# Mutating a minibinder against aphrodisin

Aphrodisin, the target: MVKILLLALVFSLAHAQDFAELQGKWYTIVIAADNLEKIEEGGPLRFYFRHIDCYKNCSEMEITFYVITNNQCSKTTVIGYLKGNGTYQTQFEGNNIFQPLYITSDKIFFTNKNMDRAGQETNMIVVAGKGNALTPEENEILVQFAHEKKIPVENILNILATDTCPE

The starting binder: DEEDEELEEEIRIELIHARMQLRFAKEFEKLLKKALKKAGGGSKKSIRSALRAIRREQAQLSAAIAALEEALEELQ

Predicted starting complex, target first:
Amino acid sequence: MVKILLLALVFSLAHAQDFAELQGKWYTIVIAADNLEKIEEGGPLRFYFRHIDCYKNCSEMEITFYVITNNQCSKTTVIGYLKGNGTYQTQFEGNNIFQPLYITSDKIFFTNKNMDRAGQETNMIVVAGKGNALTPEENEILVQFAHEKKIPVENILNILATDTCPE
Amino acid sequence: DEEDEELEEEIRIELIHARMQLRFAKEFEKLLKKALKKAGGGSKKSIRSALRAIRREQAQLSAAIAALEEALEELQ
Repeated sequence: MVKILLLALVFSLAHAQDFAELQGKWYTIVIAADNLEKIEEGGPLRFYFRHIDCYKNCSEMEITFYVITNNQCSKTTVIGYLKGNGTYQTQFEGNNIFQPLYITSDKIFFTNKNMDRAGQETNMIVVAGKGNALTPEENEILVQFAHEKKIPVENILNILATDTCPE
Repeated sequence: DEEDEELEEEIRIELIHARMQLRFAKEFEKLLKKALKKAGGGSKKSIRSALRAIRREQAQLSAAIAALEEALEELQ
């Protein structure tokens, strides 16, 4: 009985800290990819994020975003399903395996690996925020992370500055 | 017991999340250490502050993981 109450207390503390931060409005700040064509203007993986909704303790993550199709913002919602190894999987322009790297009140850093139907892989780093730019520190970390992932630094694109889509 | 199975599954999801975040916090610490060695004087203060924050988060995650592992063992 006492151990069960202690477990509930520990469970509540662990539960409350990290995944409350994911819920809410998010805007893409930057995307880096090893296939620039996929994230250039009009590219299928140039995500303009809007919202994340967590279900079942964020074992199901619903992500709402725009991509530009025919020069118009096209709104899309996908559900990422948490796997035992801590990655999420979803279908959008092929198969995606994504992992949050770091989550704060105002920034999410994550990776995505997309495999399109032709079998092309695209490795990505995505940073989302609350509408504010990266600090100089955050940008330096992003550049270092791009080097670690073999993504050319010139492939880091400022997505926030190009966001003309609605809410 | 359906209630025990639901609690066990919730603990397993929390373990997956906490372990994932600990792995990434450790990877971020490595990147911040590399960034600190390369940084000019203006950026070092911010990077050291980020290092302190990520180390604090690692300690919290490690404690939570240990508690969740013990809780899961008690349910089995």

All structures and binding outcomes here are computed predictions rather than measurements.

## H17Q, M20Q, L31V and K38R

Q: The binder's His17 touches the target's Phe19 and Asn57; Met20 touches Phe19, Gly86 and Pro100; Leu31 touches Gln144, Phe145 and Glu148; Lys38 has no steady partner. With these four mutations, would predicted binding strengthen?

A: Yes, and this variant becomes the parent sequence. The binder shifts, Gln17 preserves the histidine's contacts, Val31 loses Glu148 and Arg38 stays free. Gln20 hydrogen-bonds to Pro100's backbone, plausibly a useful anchor, though its contribution is not isolated.

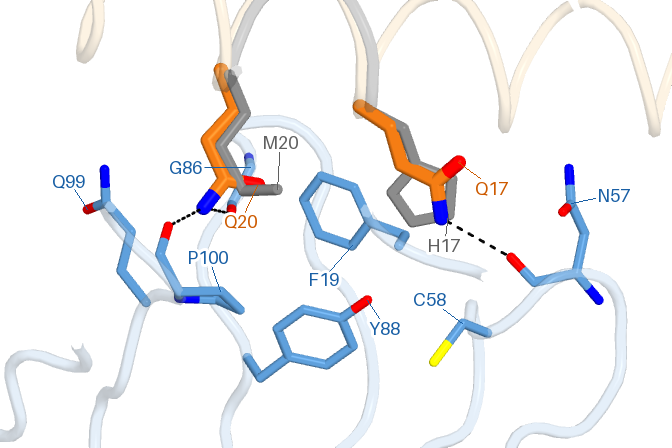
H17Q and M20Q near the target's Phe19, Asn57 and Pro100, with old side chains gray, new ones orange and target residues blue. In every panel, a dashed line is a polar contact in that particular model; the text goes by what most predictions agree on, which may be fewer bonds.

## E10M

Q: The binder's Glu10 only grazes the target's Asn57. What happens to predicted binding with E10M?

A: It stays put, so the parent sequence stands. Methionine also just brushes Asn57, apparently finding little surface to bury.

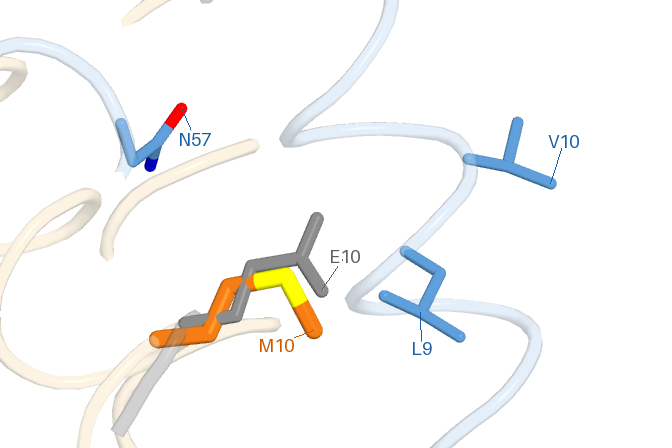
E10M near the target's Leu9, Val10 and Asn57.

## Q17F, Q21L, F24Y and A64V

Q: The binder's Gln17 and Gln21 hydrogen-bond to the target's Asn57 and Asp18, respectively. Phe24 meets Leu101, Tyr102 and Phe145, while Ala64 is free. Would these mutations change predicted binding?

A: Yes, it becomes far weaker, with no reliable placement of the binder. Phenylalanine and leucine cannot make the glutamines' side-chain hydrogen bonds, which may explain it.

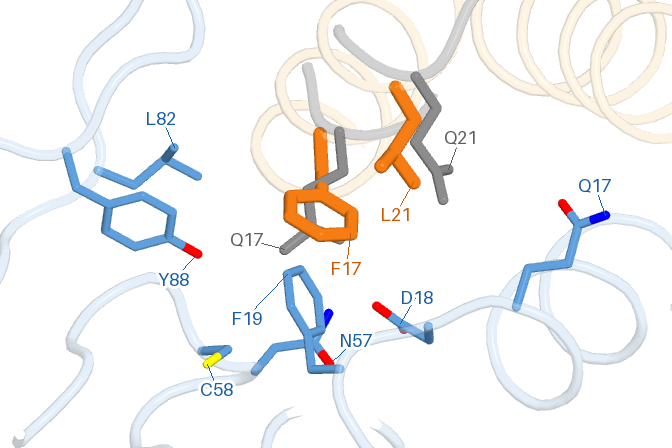
Q17F and Q21L near the target's Asp18, Phe19 and Asn57.

## I13K

Q: The binder's Ile13 rests against the target's Asn57 and Ser59. With I13K, would the modelled complex be more or less stable?

A: Much less stable, and the binding arrangement becomes uncertain. Although both neighbours are polar, this spot probably suits a compact hydrophobic group better than a long, charged one.

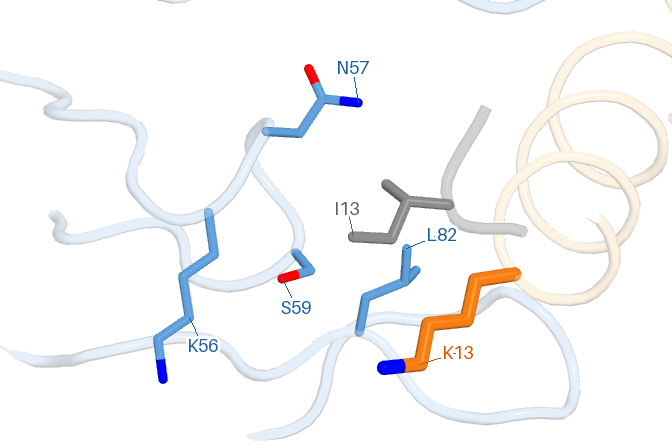
I13K near the target's Lys56, Asn57 and Ser59.

## E14F, I47F and E57K

Q: The binder's Glu14 hydrogen-bonds to the target's Asn57, Ile47 has no steady partner, and Glu57 lies near the like-charged Asp18. Would these mutations strengthen predicted binding?

A: Yes, greatly, and all three carry forward. Phe14 covers the target's Phe11, Ala14 and Asn57, while Phe47 reaches Glu137, Glu140 and Ile141. Lys57 removes the charge repulsion, and the binder's Arg38 now pairs with Glu140. Added burial and better charge matching probably share the credit.

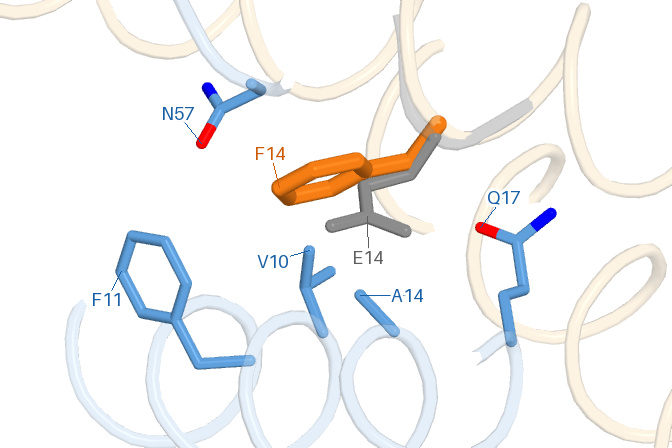
E14F near the target's Phe11, Ala14 and Asn57.

## Q20V, R38F, K57P and E74Y

Q: The binder's Gln20 bonds to the target's Pro100 backbone, Arg38 pairs with Glu140, Lys57 grazes Ala16 and Asp18, and Glu74 touches Leu6. What do these mutations do to predicted binding?

A: It drops sharply, leaving no trustworthy docked structure. The variant gives up a hydrogen bond and a salt bridge, and proline may disrupt the second helix.

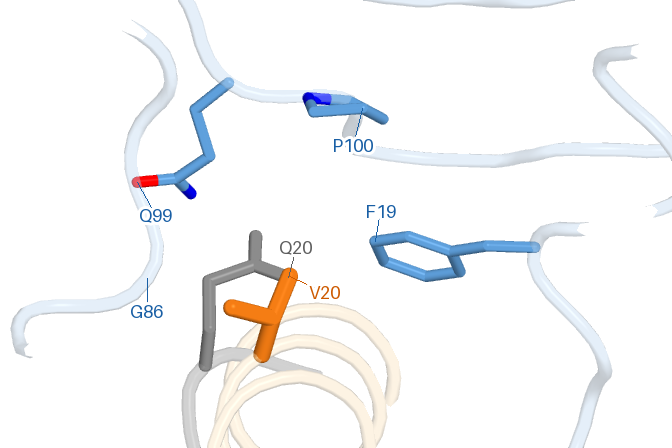
Q20V near the target's Gly86, Gln99 and Pro100.

## D4W, I16S, A64F and L75W

Q: The binder's Asp4 pairs with the target's Lys3, which Leu75 skims. Ile16 lies on Leu82 and Gly84, and Ala64 on Leu13. Would this variant's predicted binding differ from the parent sequence's?

A: Yes, it is far weaker. The binder moves, with Trp4, Phe64 and Trp75 meeting the target's Met1, Phe11 and Ile4. Ser16 bonds to Lys83's backbone, perhaps a poor trade for isoleucine's hydrophobic cover.

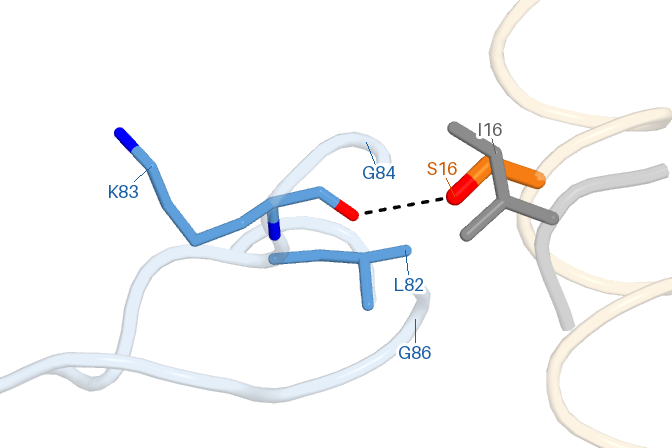
I16S near the target's Leu82, Lys83 and Gly84.

## E10R, F14L, Q17N and F24M

Q: The binder's Glu10 and Phe14 touch the target's Phe11, with Phe14 also reaching Ala14 and Asn57. Gln17 meets Phe19, Leu82 and Asn57; Phe24 meets Leu101. Is the modelled complex more or less stable after these mutations?

A: Less stable. In a shifted arrangement, Met24 gains neighbours, but Arg10 and Leu14 hardly reach the target. Asn17 keeps the hydrogen bond yet loses Leu82. Shortening positions 14 and 17 may cost useful packing.

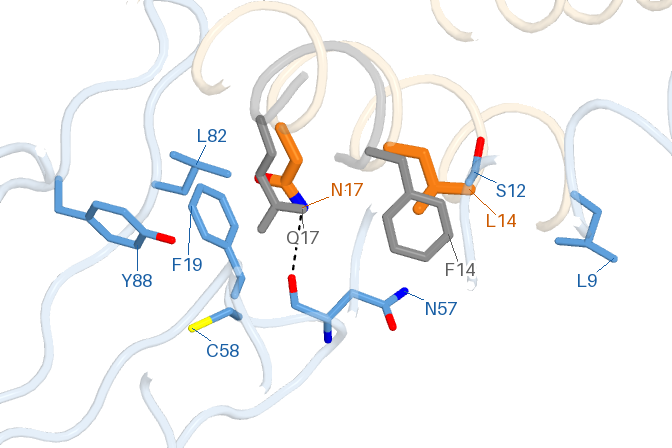
Q17N and F14L near the target's Leu9, Phe19 and Asn57.

## I13Y, F14L and A18E

Q: The binder's Ile13 touches the target's Ser59, Phe14 covers Phe11, Ala14 and Asn57, and Ala18 meets the target's Gln17. Would these mutations strengthen predicted binding?

A: No, it weakens greatly, and the binder cannot be placed dependably. Tyrosine may crowd position 13, while leucine offers less surface at 14; their effects cannot be separated.

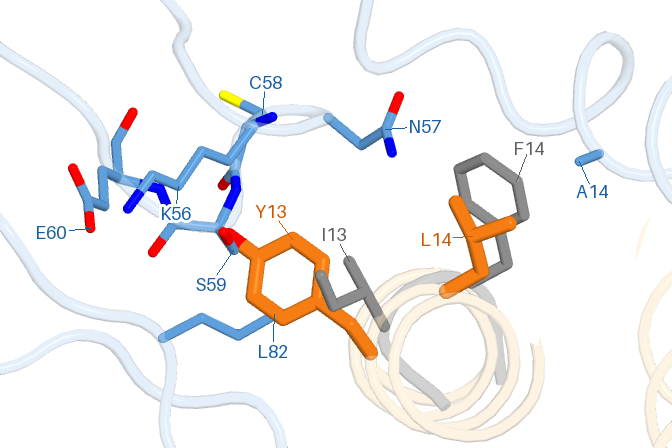
F14L and I13Y, overlaid on the parent sequence's pose, near the target's Ala14, Asn57 and Ser59.

## A35L

Q: The binder's Ala35 scarcely reaches the target's Glu140. What happens to predicted binding with A35L?

A: It increases, giving a new parent sequence. Leu35 nestles against Glu140, Ile141 and Gln144, probably filling space that alanine leaves empty. The binder's Arg38 trades its Glu140 salt bridge for a hydrogen bond to Gln144.

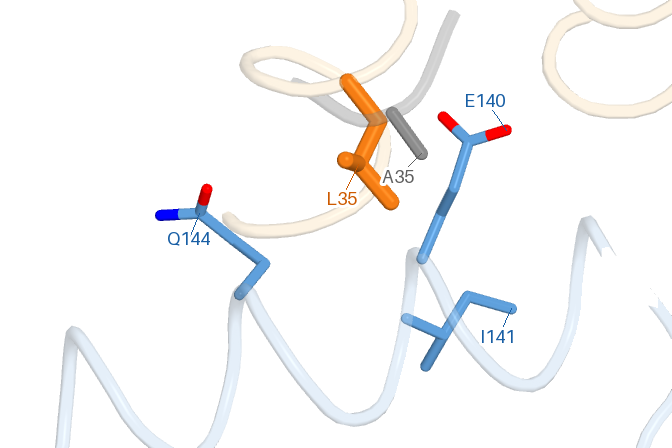
A35L near the target's Glu140, Ile141 and Gln144.

## D4N, Q17D, L32M and A64N

Q: The binder's Asp4 pairs with the target's Lys3; Gln17 engages Phe19, Leu82 and Asn57; Leu32 touches Ile141; Ala64 touches Leu13. Would these mutations alter predicted binding?

A: Yes, it becomes much weaker. The binder shifts and Met32 retains Ile141, but Asn4, Asp17 and Asn64 hold no steady contacts. Among several likely costs, aspartate's side chain cannot donate a hydrogen bond to Asn57's backbone.

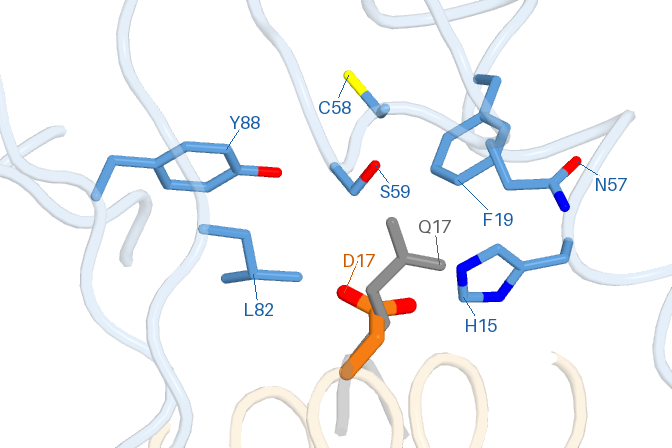
Q17D near the target's Phe19, Asn57 and Leu82.

## F28L

Q: The binder's Phe28 sits against the target's Tyr102, Ile141 and Phe145. Would F28L make the modelled complex more or less stable?

A: About equally stable, and it is not kept. Leu28 loses Ile141 but holds both aromatic neighbours, suggesting that a ring is optional here.

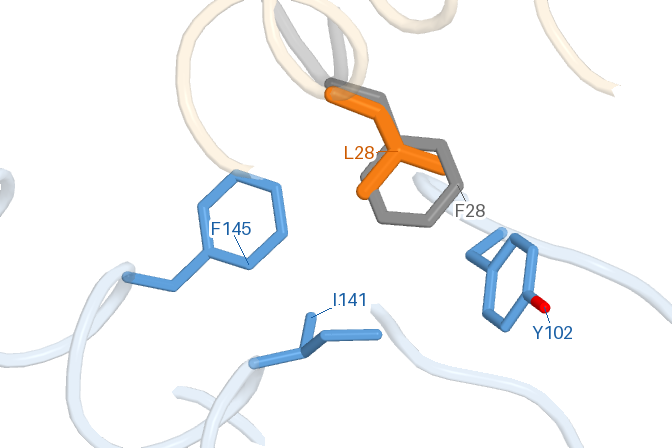
F28L near the target's Tyr102, Ile141 and Phe145.

## Q60E

Q: The binder's Gln60 has no steady target partner. Would Q60E strengthen predicted binding?

A: No, it stays about the same, and the parent sequence remains. Glu60 is also unpaired, so its charge presumably matters little.

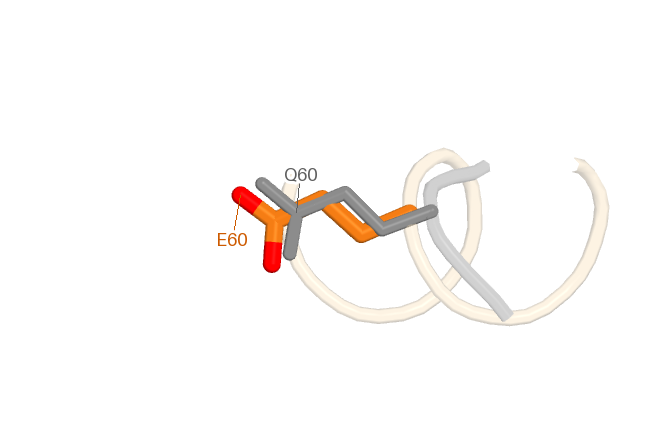
Q60E, with no target residue close enough to draw.

## F47D

Q: The binder's Phe47 lies across the target's Glu137, Glu140 and Ile141. What does F47D do to predicted binding?

A: It decreases. Asp47 loses that packing and puts a negative charge beside Glu140, both probably unfavorable. The ring seems to use the glutamates' carbon chains as a packing surface.

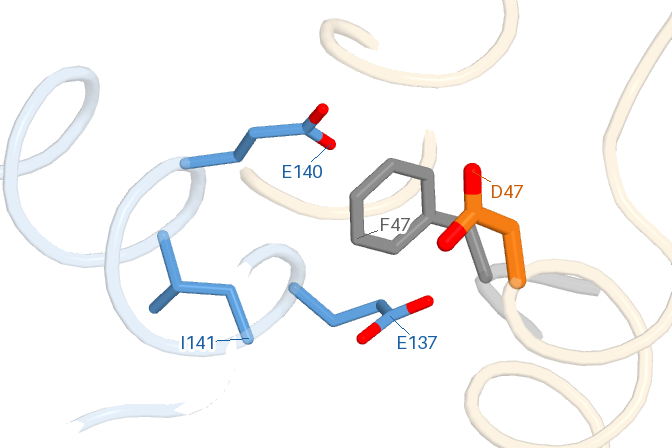
F47D near the target's Glu137, Glu140 and Ile141.

## F24A

Q: The binder's Phe24 contacts the target's Leu101, Tyr102 and Phe145. Would F24A leave predicted binding any different?

A: Yes, stronger, and this becomes the parent sequence. Ala24 touches only Leu101, while the binder's Gln20 gains packing against Pro100. Removing bulk may let the helix settle better, although the contacts alone do not establish why.

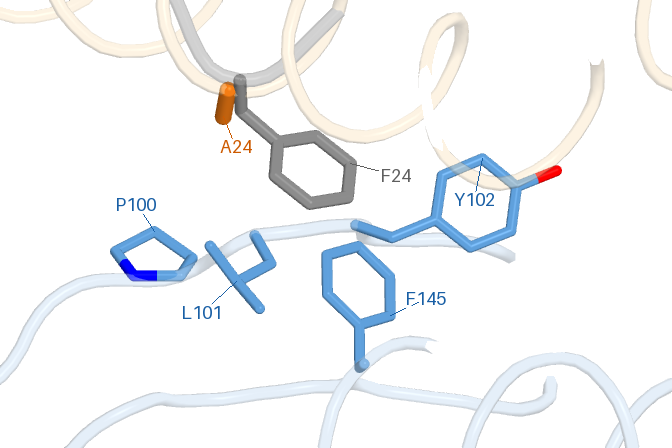
F24A near the target's Leu101, Tyr102 and Phe145.

## F14Q, L35K, A64M and A71L

Q: The binder's Phe14 now touches the target's Val10 and Asn57, Leu35 meets Glu140, Ile141 and Gln144, Ala64 meets Leu13, and Ala71 meets Leu6. Would these mutations make the modelled complex more or less stable?

A: Less stable. Met64 adds contacts and Leu71 keeps Leu6. Gln14 makes only a backbone hydrogen bond, and Lys35 gains a Glu140 salt bridge but loses Ile141. Lost hydrophobic packing probably outweighs the gains.

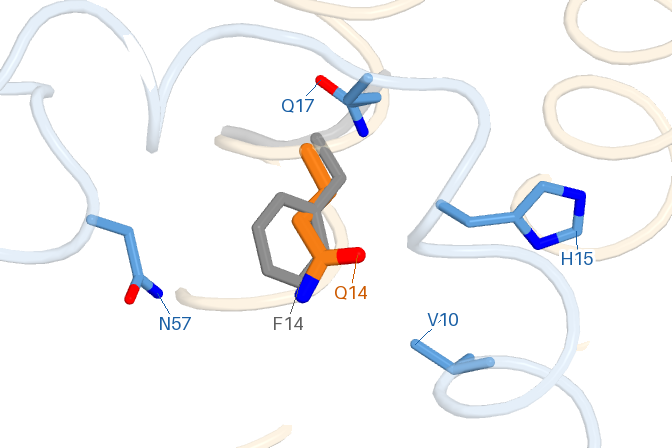
F14Q near the target's Val10, Gln17 and Asn57.

## F28L, Q60E and A66K

Q: The binder's Phe28 touches the target's Tyr102, Ile141 and Phe145, while Gln60 and Ala66 are free. Would these mutations strengthen predicted binding?

A: No, it is essentially unchanged, and none is kept. Leu28 again retains Tyr102 and Phe145, and both new charges apparently lie away from the interface.

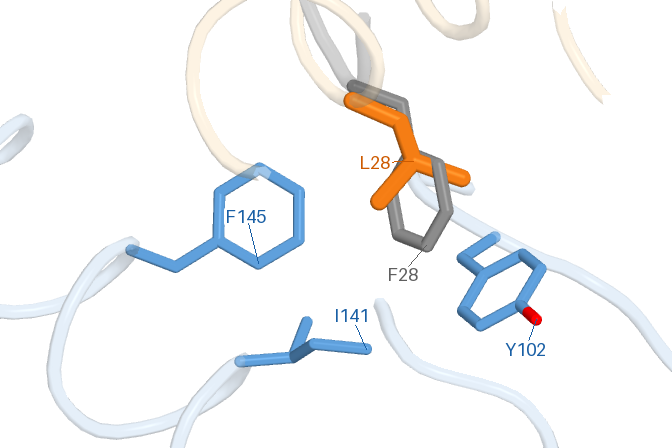
F28L near the target's Tyr102, Ile141 and Phe145.

## What the predictions favor

The best design carries E14F, H17Q, M20Q, F24A, L31V, A35L, K38R, I47F and E57K, and is predicted to bind far better than the starting binder.

Its sequence: DEEDEELEEEIRIFLIQARQQLRAAKEFEKVLKKLLKRAGGGSKKSFRSALRAIRRKQAQLSAAIAALEEALEELQ

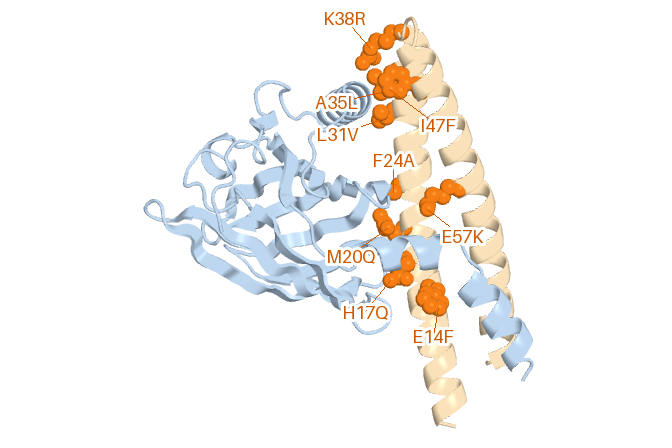
The final complex, with the target pale blue, the binder pale orange and mutated side chains as orange spheres.

The binder's first helix carries most of the interface. The predictions favor isoleucine at 13 and 16, beside the target's Ser59 and Leu82, and phenylalanine at 14, over Val10 and Asn57. Glutamines at 17 and 20 reach the backbones of Asn57 and Pro100. Apart from position 13, these preferences rest on combined mutations and are tentative.

Further along, the predictions favor small alanine at 24, phenylalanine or leucine at 28, and leucine at 35 and phenylalanine at 47 around the target's Ile141. Lysine at 57 complements the target's Asp18, while positions 10, 60 and 66 appear tolerant.

The substitutions to avoid are lysine at 13, aspartate at 47 and, less certainly, anything that sacrifices the packing at 14, 16 and 35 or the hydrogen bonds at 17 and 20.